Researcher: This site on ribosomal protein L24 mixes positively charged lysines and arginines with hydrophobic strand residues. How does an antibody accommodate both?

The target sequence: MSSPLSKELRSKHTTRSLPIRKDDEVLIVRGKYKGREGKVTQVYRKKWVIHVERVHVEKSNAATVPVGIHPSNVVITNLKLDSDRRAILERKGSKESAKTEKKESGDVEMVE

The starting Fv: VH: QVQLQQSGTELKKPGASVKISCKATGYNSKFPFIEWIKQRPGHGLEWIGEILMFFDIENYNENFKGKATFTANTSSNTVYMQLSSLTSEDSAVYYCARQAGPGQFVYWGQGTLVTVSA VL: DIVMTQSQKFMSTSVGDRVSVTCKASQNVEEFIAWYQEKPGQSPKTLIYSFNKRHSGVPDRFTGSASGTDFTLTITNVQSEDLAEYFCQQNLDDKATFGGGTKLEIK

Modelled complex:
């Protein structure tokens, strides 16, 4: 369940898309909520939707509920980074990152 | 204020192409959607498509696929629309506009008149 | 495609009058209707979005309303500066479509 990256992030991480995660920041680029942005609050893989901060509808009882947004309708504008996410980025940037990663690991340990 | 400045009037012959520019100025573009709209005299407004230049995303009205092509120069905050294989039906005023939310074309360029005649 | 129809291409009115510009959608577009004003020699400006919400700076004499797929822009206390062409537009789906326009003339 992946979403495209912004041009800046594609350049920085040498990949076009990533599996979307909670706390990524996104811009909605298609559909009736097009133009809204916010942090991903929930990812529902079985339903193939995400919830985005501040993207809600008001029910007749004045309660607000999150709107389900399909990941293909968003672009990731800022990544939540942790060790798992960095590993994914290294693998997906693999042609050059895999060479660099092996060279860095091998060179550093052998030199040390 | 956000402003959209378009290139000037174009006089073209049938079969030629034209490239119209739209430069966004004012606030650093917090409005990633640049819309293109065609207005022929007596025919109202027709949405051509949109470009999100910082995201390399282009959405075209299928009626304009093959006719219109969007490009951008992000360093100058400028988007372009090229119209190919011009005919008299392409004679129109072309606007760029920024959508601030669903159905809200809030900022409009001044328009570019394209005239196609022998 | 969702067709937006403005059946009146021209309307004539006087300063101080009330006028209604109508627009019909070919299918249900929910609340996703906007109205634009295009004055002679100027670019279009947003008047109304979400069928009845005025854009910032739009006088309250401009109001929008809906009944099913029929949408109305009402101008009360018409002013000479309201000489313009008025367009409805739907944005329910990704492909925006516009009405053909209604030119308002002031006598």
């Amino acid at each position: 369940m992946s979403s495209p990256l912004s041009k800046e992030l594609r350049s920085k991480h040498t990949t076009r898309s990533l599996p979307i995660r909670k706390d990524d920041e996104v811009l909605i680029v298609r559909g009736k909520y097009k133009g809204r942005e916010g942090k991903v609050t929930q990812v529902y893989r079985k339903k193939w939707v995400i919830h985005v901060e501040r993207v809600h509808v008001e029910k007749s009882n004045a309660a607000t509920v999150p709107v389900g947004i399909h990941p293909s309708n968003v672009v990731i504008t800022n990544l939540k980074l942790d060790s798992d996410r960095r590993a994914i980025l290294e693998r997906k940037g693999s042609k050059e990152s895999a060479k660099t990663e092996k060279k860095e690991s091998g060179d550093v340990e052998m030199v040390e | 204020q956000v402003q959209l400045q378009q290139s000037g009037t174009e006089l073209k012959k049938p079969g030629a192409s034209v490239k119209i520019s739209c430069k966004a100025t004012g606030y650093n573009s917090k409005f990633p959607f640049i819309e293109w709209i065609k207005q022929r005299p007596g025919h109202g407004l027709e949405w051509i498509g949109e470009i999100l230049m910082f995201f390399d995303i282009e959405n075209y009205n299928e009626n304009f696929k093959g006719k219109a092509t969007f490009t951008a120069n992000t360093s100058s905050n400028t988007v372009y629309m090229q119209l190919s294989s011009l005919t008299s039906e392409d004679s129109a005023v072309y606007y760029c506009a920024r959508q601030a939310g669903p159905g809200q074309f809030v900022y409009w360029g001044q328009g570019t008149l394209v005239t196609v005649s022998a | 495609d969702i067709v937006m129809t403005q059946s009146q291409k021209f309307m004539s009115t006087s300063v101080g009058d009330r006028v209604s510009v109508t627009c019909k959608a070919s299918q249900n577009v929910e609340e996703f209707i906007a109205w634009y004003q295009e004055k002679p020699g100027q670019s279009p400006k947003t008047l109304i979005y979400s069928f009845n919400k005025r854009h910032s700076g739009v006088p309250d004499r401009f109001t929008g309303s809906a009944s099913g797929t029929d949408f109305t822009l009402t101008i009360t206390n018409v002013q000479s500066e309201d000489l313009a062409e008025y367009f409805c537009q739907q944005n329910l789906d990704d492909k925006a479509t516009f009405g053909g326009g209604t030119k308002l003339e002031i006598k």

Modeller: Every structure and binding effect here is computed, not measured. Numbering is sequential along each chain, binder residues are marked heavy or light, and each mutant is compared with the parent sequence, the best so far. The starting Fv has no reliable pose.

Researcher: Should heavy F33L, heavy L52I and light F32M together bind worse?

Modeller: Yes, worse by prediction. These swaps reshape hydrophobic side chains in H1, H2 and L1, but neither version docks convincingly, so contacts offer no explanation.

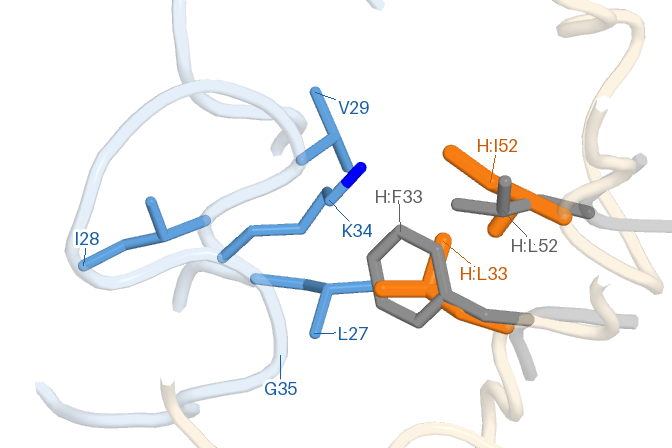
Heavy F33L and L52I near target L27, V29 and K34, with old side chains gray, new ones orange and target residues blue. Each close-up shows one of several predicted models, with close polar atoms joined by dashes; the text follows the consensus of the predictions, so the two can differ.

Researcher: Is light D94T a stronger or weaker candidate?

Modeller: Stronger, the prediction suggests, and it becomes the parent sequence. A credible pose emerges, with this L3 threonine hydrogen-bonding to the target's G31 backbone and, through its own backbone, to target K34. A small, neutral polar group may suit this loop.

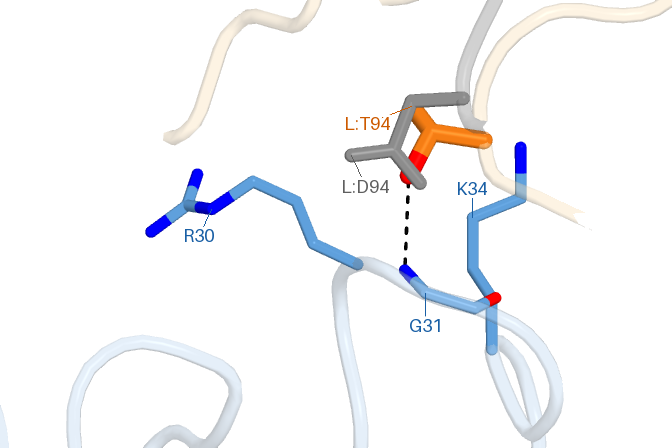
Light D94T beside target R30, G31 and K34.

Researcher: Does heavy F31T bind more tightly or more loosely?

Modeller: Far more loosely, as modelled. The H1 phenylalanine rests on target G35, and with threonine the pose becomes uncertain. Glycine leaves exposed backbone that a broad ring probably covers better.

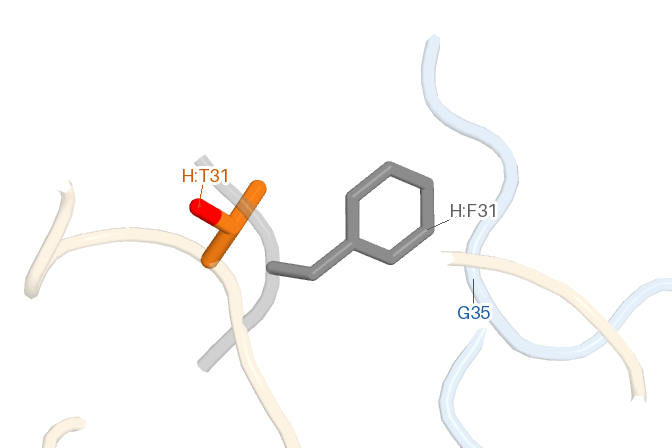
Heavy F31T, laid onto the earlier pose, near target G35.

Researcher: Do heavy Q99L, heavy P102E and light L92Y improve binding?

Modeller: Yes, predicted binding improves, and all three carry forward. In H3, Q99 and P102 only graze target K34; now L99 packs against it and E102 forms a salt bridge with target R36. Light Y92 lies against target K32, as the leucine does, and light F32 gains target Y33. Heavy F31, I57 and N59 lose contacts. Pairing charges plausibly helps, but no swap earns individual credit.

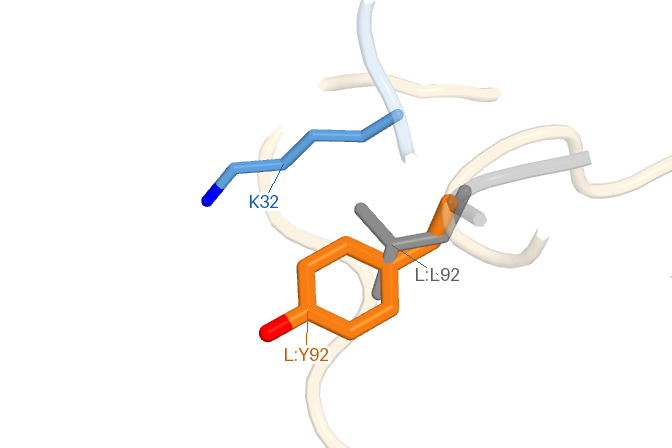
Light L92Y beside target K32.

Researcher: Would binding suffer with heavy F55L and G101S?

Modeller: Yes, severely in the prediction, and no dependable pose remains. In the parent sequence, heavy F55 in H2 nestles against target S6, L27, V75 and T77, while the heavy G101 backbone hydrogen-bonds to target R36. Either change could be responsible.

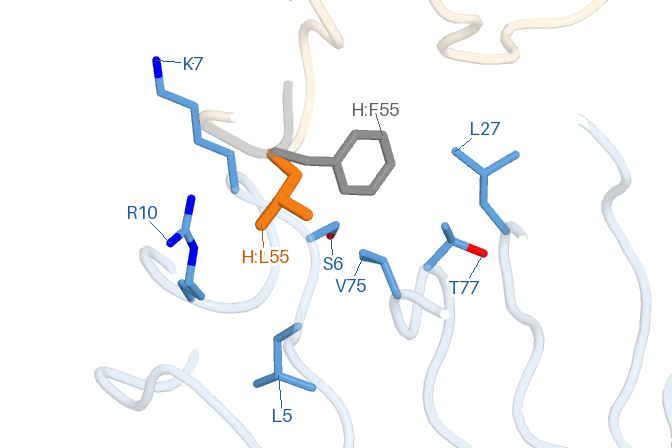
Heavy F55L near target S6, L27, V75 and T77.

Researcher: I need at least the parent sequence's binding. Does heavy F55L alone clear that bar?

Modeller: No, it is predicted to fall far short, again without a settled pose. This swap is damaging by itself, presumably because leucine cannot fill the space the ring occupies.

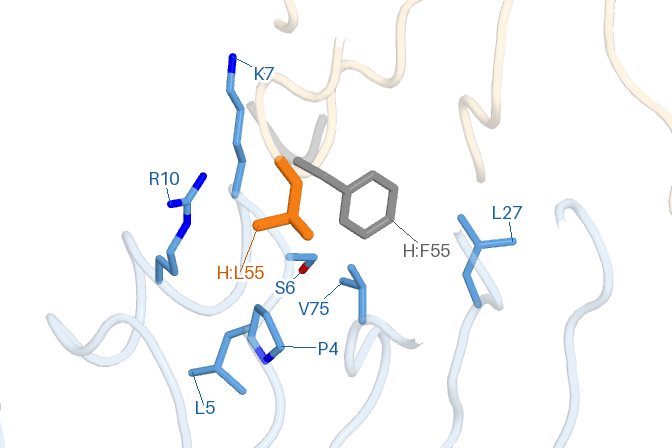
Heavy F55L near target L5, S6, L27 and V75.

Researcher: Should heavy G101M, heavy E102S and light T94I bind worse?

Modeller: Yes, far worse by prediction, with no trustworthy pose. The mutant adds bulk and removes the acid where H3 meets target R36, and drops the hydroxyl facing target G31. Their effects cannot be separated.

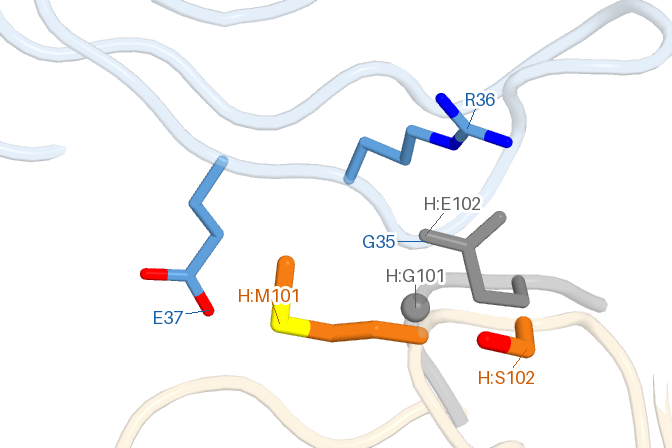
Heavy G101M and E102S near target G35, R36 and E37.

Researcher: Is heavy P32M with light T94W stronger or weaker?

Modeller: Weaker, the modelling suggests. Neither residue at heavy 32 touches the target steadily. Tryptophan gives up threonine's hydrogen bonds and merely brushes target K34, perhaps being too bulky. New contacts with target E8 accompany losses at target K7, Y33 and K34.

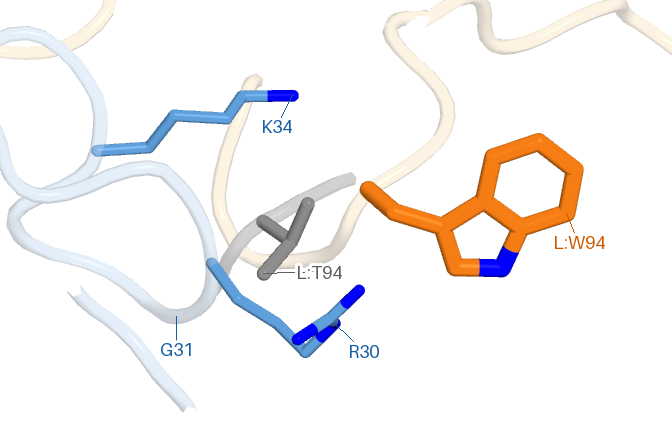
Light T94W beside target R30, G31 and K34.

Researcher: Does heavy N59L with light E30Q bind more tightly or more loosely?

Modeller: Much more loosely, as computed, and the pose is no longer reliable. Heavy N59 only skims target V29 and R30, whereas light E30 in L1 forms a salt bridge with target K32. Losing that charge is the likelier cause, though neither swap is isolated.

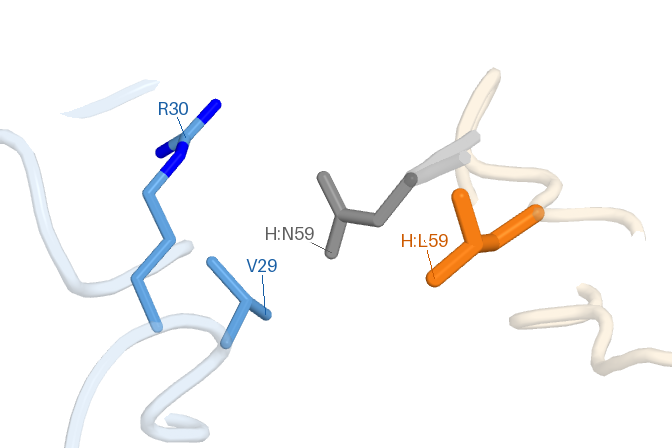
Heavy N59L near target V29 and R30.

Researcher: Do heavy F33Y and light Y92L improve binding?

Modeller: No, predicted binding declines sharply, with no convincing pose. Heavy F33 sits against target L27, V29, K34 and G35, where an added hydroxyl may be hard to accommodate. The mutant also removes the light Y92 ring from target K32, so blame is uncertain.

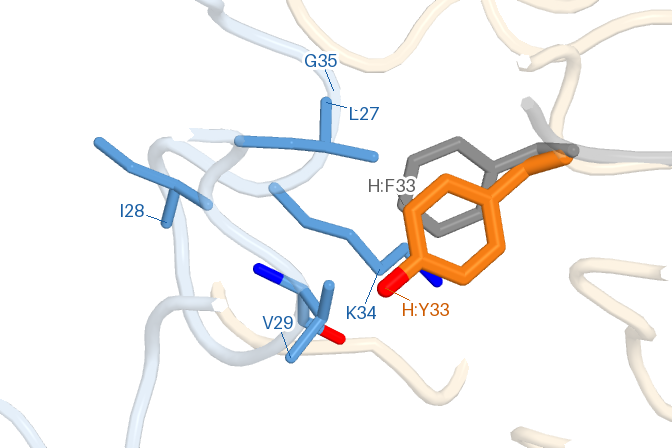
Heavy F33Y, laid onto the earlier pose, near target L27, V29, K34 and G35.

Researcher: Would binding suffer with heavy F54Y?

Modeller: No, it is expected to hold steady, and the parent sequence stays. Both residues hydrogen-bond to target K7 backbone to backbone, which needs no particular side chain.

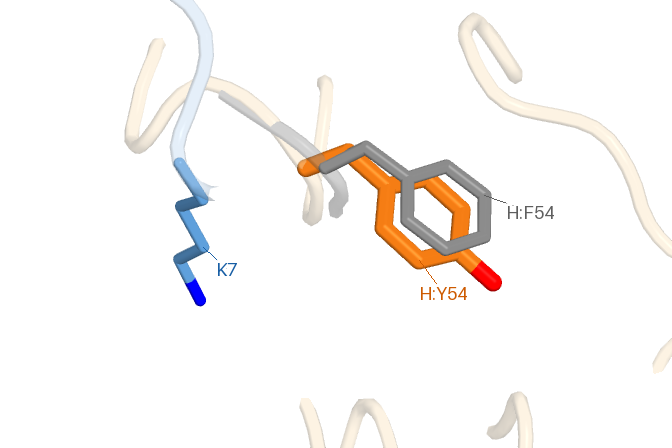
Heavy F54Y beside target K7.

Researcher: Does heavy F33I with F54M clear the parent sequence's bar?

Modeller: Yes, it is predicted to surpass it by far, and both swaps are kept. Heavy I33 packs only against target L27, where the ring spreads more widely, and heavy M54 preserves the backbone bond to target K7. Heavy K30 gains a salt bridge with target E8 and light Y92 a backbone bond with target K32, while heavy I57 leaves target V29. Slimmer side chains may let the loops seat better.

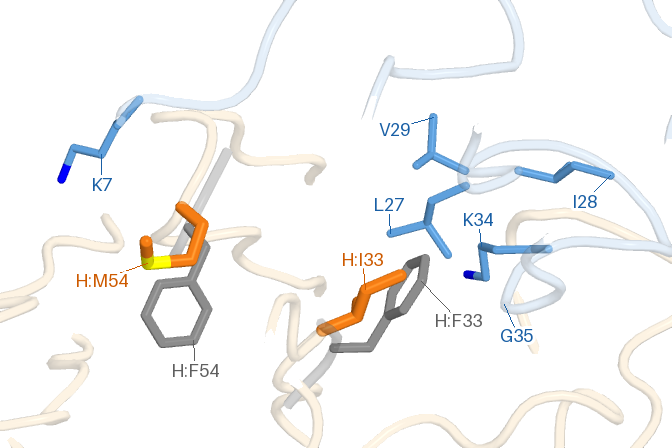
Heavy F33I and F54M near target K7, L27 and V29.

Researcher: On this parent sequence, should heavy F55L with G101S bind worse?

Modeller: Yes, far worse by prediction. Leucine keeps target S6 and V75 but loses the ring's reach to L5 and I76, consistent with an underfilled patch. At heavy 101, both residues only graze the target.

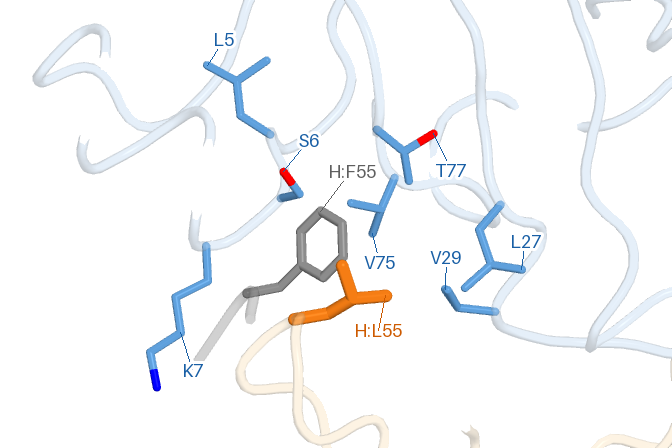
Heavy F55L near target L5, S6 and V75.

Researcher: Is heavy M53L, heavy F55L and light T94D a stronger or weaker combination?

Modeller: Weaker, as modelled. Heavy 53 loses its backbone bond to target K7, and heavy L55 again covers less. Light D94 keeps the G31 bond and touches target R30, but loses the K34 bond. Heavy I33's packing and light Y92's backbone bond also go, suggesting a broader shift.

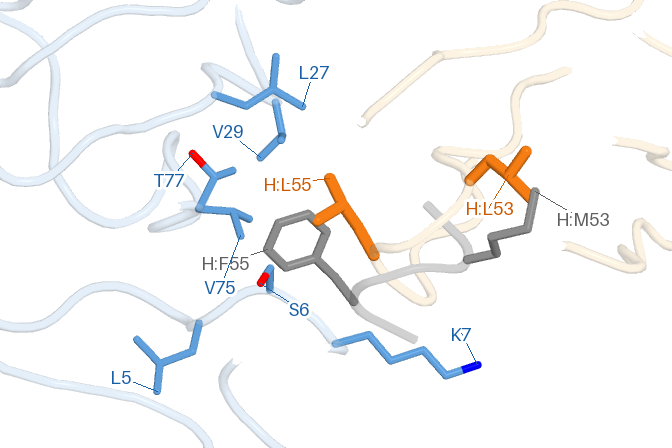
Heavy F55L and M53L near target S6, K7 and V75.

Researcher: Does heavy D56W with E102Q bind more tightly or more loosely?

Modeller: Far more loosely, in the prediction. Heavy D56 forms salt bridges with target K7 and R10, and heavy E102 with R36. Their neutral replacements only pack against K7 and R36. Other contacts rearrange, including a new bridge from heavy E35 to target K34, but apparently cannot make up for both acids.

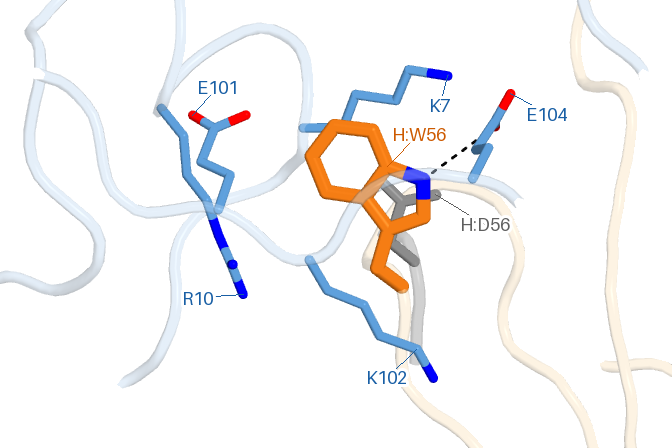
Heavy D56W near target K7 and R10, with the old binder laid onto the new pose.

Researcher: Does heavy I33F improve binding?

Modeller: No, computed binding declines steeply. The ring meets target V29 and K34 instead of L27, and heavy L52 moves from V29 to L27. This isolates isoleucine as important to the earlier gain, probably through how it fits alongside heavy L52.

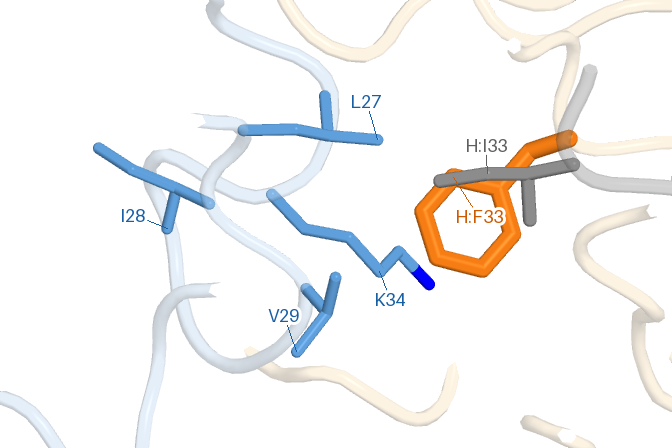
Heavy I33F near target L27, V29 and K34.

Researcher: Would binding suffer with light N91T?

Modeller: No, it is predicted to improve, and this mutant becomes the parent sequence. Both L3 residues make only glancing contact with target G31 and K32, so the contacts do not explain the gain.

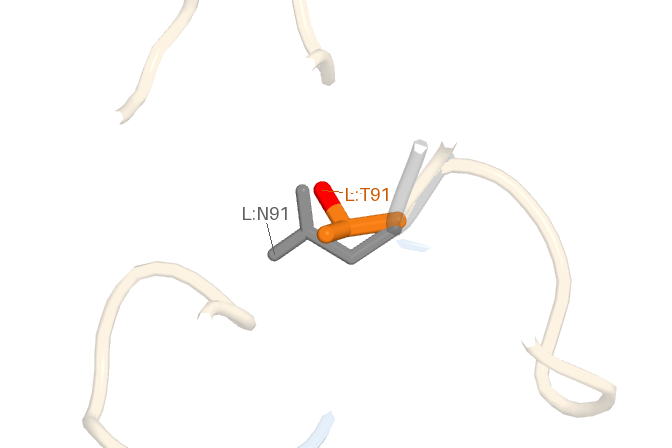
Light N91T, with no target residue close enough to be drawn.

Researcher: Does light T94S clear the parent sequence's bar?

Modeller: Yes, it matches it in the prediction, though threonine stays. Serine keeps the backbone bond to target K34 but loses the bond to G31, which therefore seems dispensable.

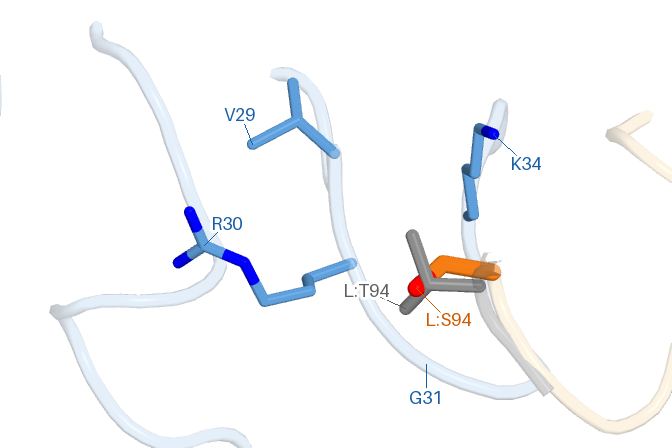
Light T94S near target G31 and K34.

Researcher: Which design comes out best?

Modeller: The one carrying heavy F33I, F54M, Q99L and P102E with light N91T, L92Y and D94T. It has a confident modelled interface and is predicted to bind far better than the start.

Its sequence: VH: QVQLQQSGTELKKPGASVKISCKATGYNSKFPIIEWIKQRPGHGLEWIGEILMMFDIENYNENFKGKATFTANTSSNTVYMQLSSLTSEDSAVYYCARLAGEGQFVYWGQGTLVTVSA VL: DIVMTQSQKFMSTSVGDRVSVTCKASQNVEEFIAWYQEKPGQSPKTLIYSFNKRHSGVPDRFTGSASGTDFTLTITNVQSEDLAEYFCQQTYDTKATFGGGTKLEIK

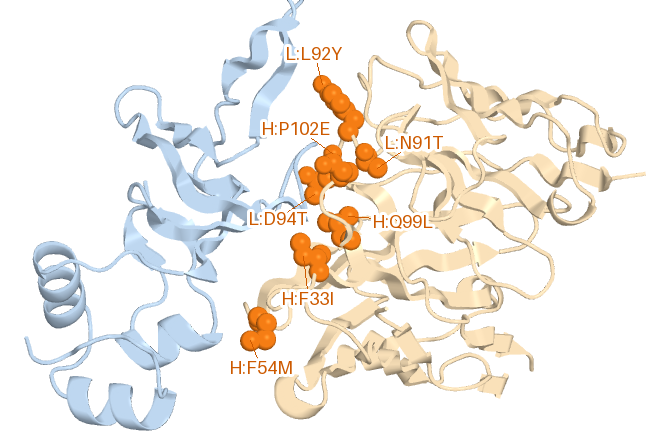
The final complex, with the target pale blue, the binder pale orange and side chains that differ from the start as orange spheres.

Researcher: What does this target want from a binder?

Modeller: The predictions favor hydrophobic side chains of the right shape: phenylalanine at heavy 55 against target L5, S6, V75 and I76, isoleucine at heavy 33 against L27, and phenylalanine at heavy 31, finally against S6 and T77.

Around these, they favor acids facing the target's positive charges: heavy D56 at K7 and R10, heavy E50 at K34, heavy E102 at R36 and light E30 at K32, although none is varied alone. Heavy L99 and light F32 and Y92 add packing along the target's K32 to G35 stretch. Heavy 53 and 54 hold target K7 through their backbones. Light 94 suits a small hydroxyl side chain, and light 91 prefers threonine to asparagine.

The predictions argue against shrinking the rings at heavy 31 or 55, putting a ring at heavy 33, neutralizing the acids, or placing bulk or negative charge at light 94.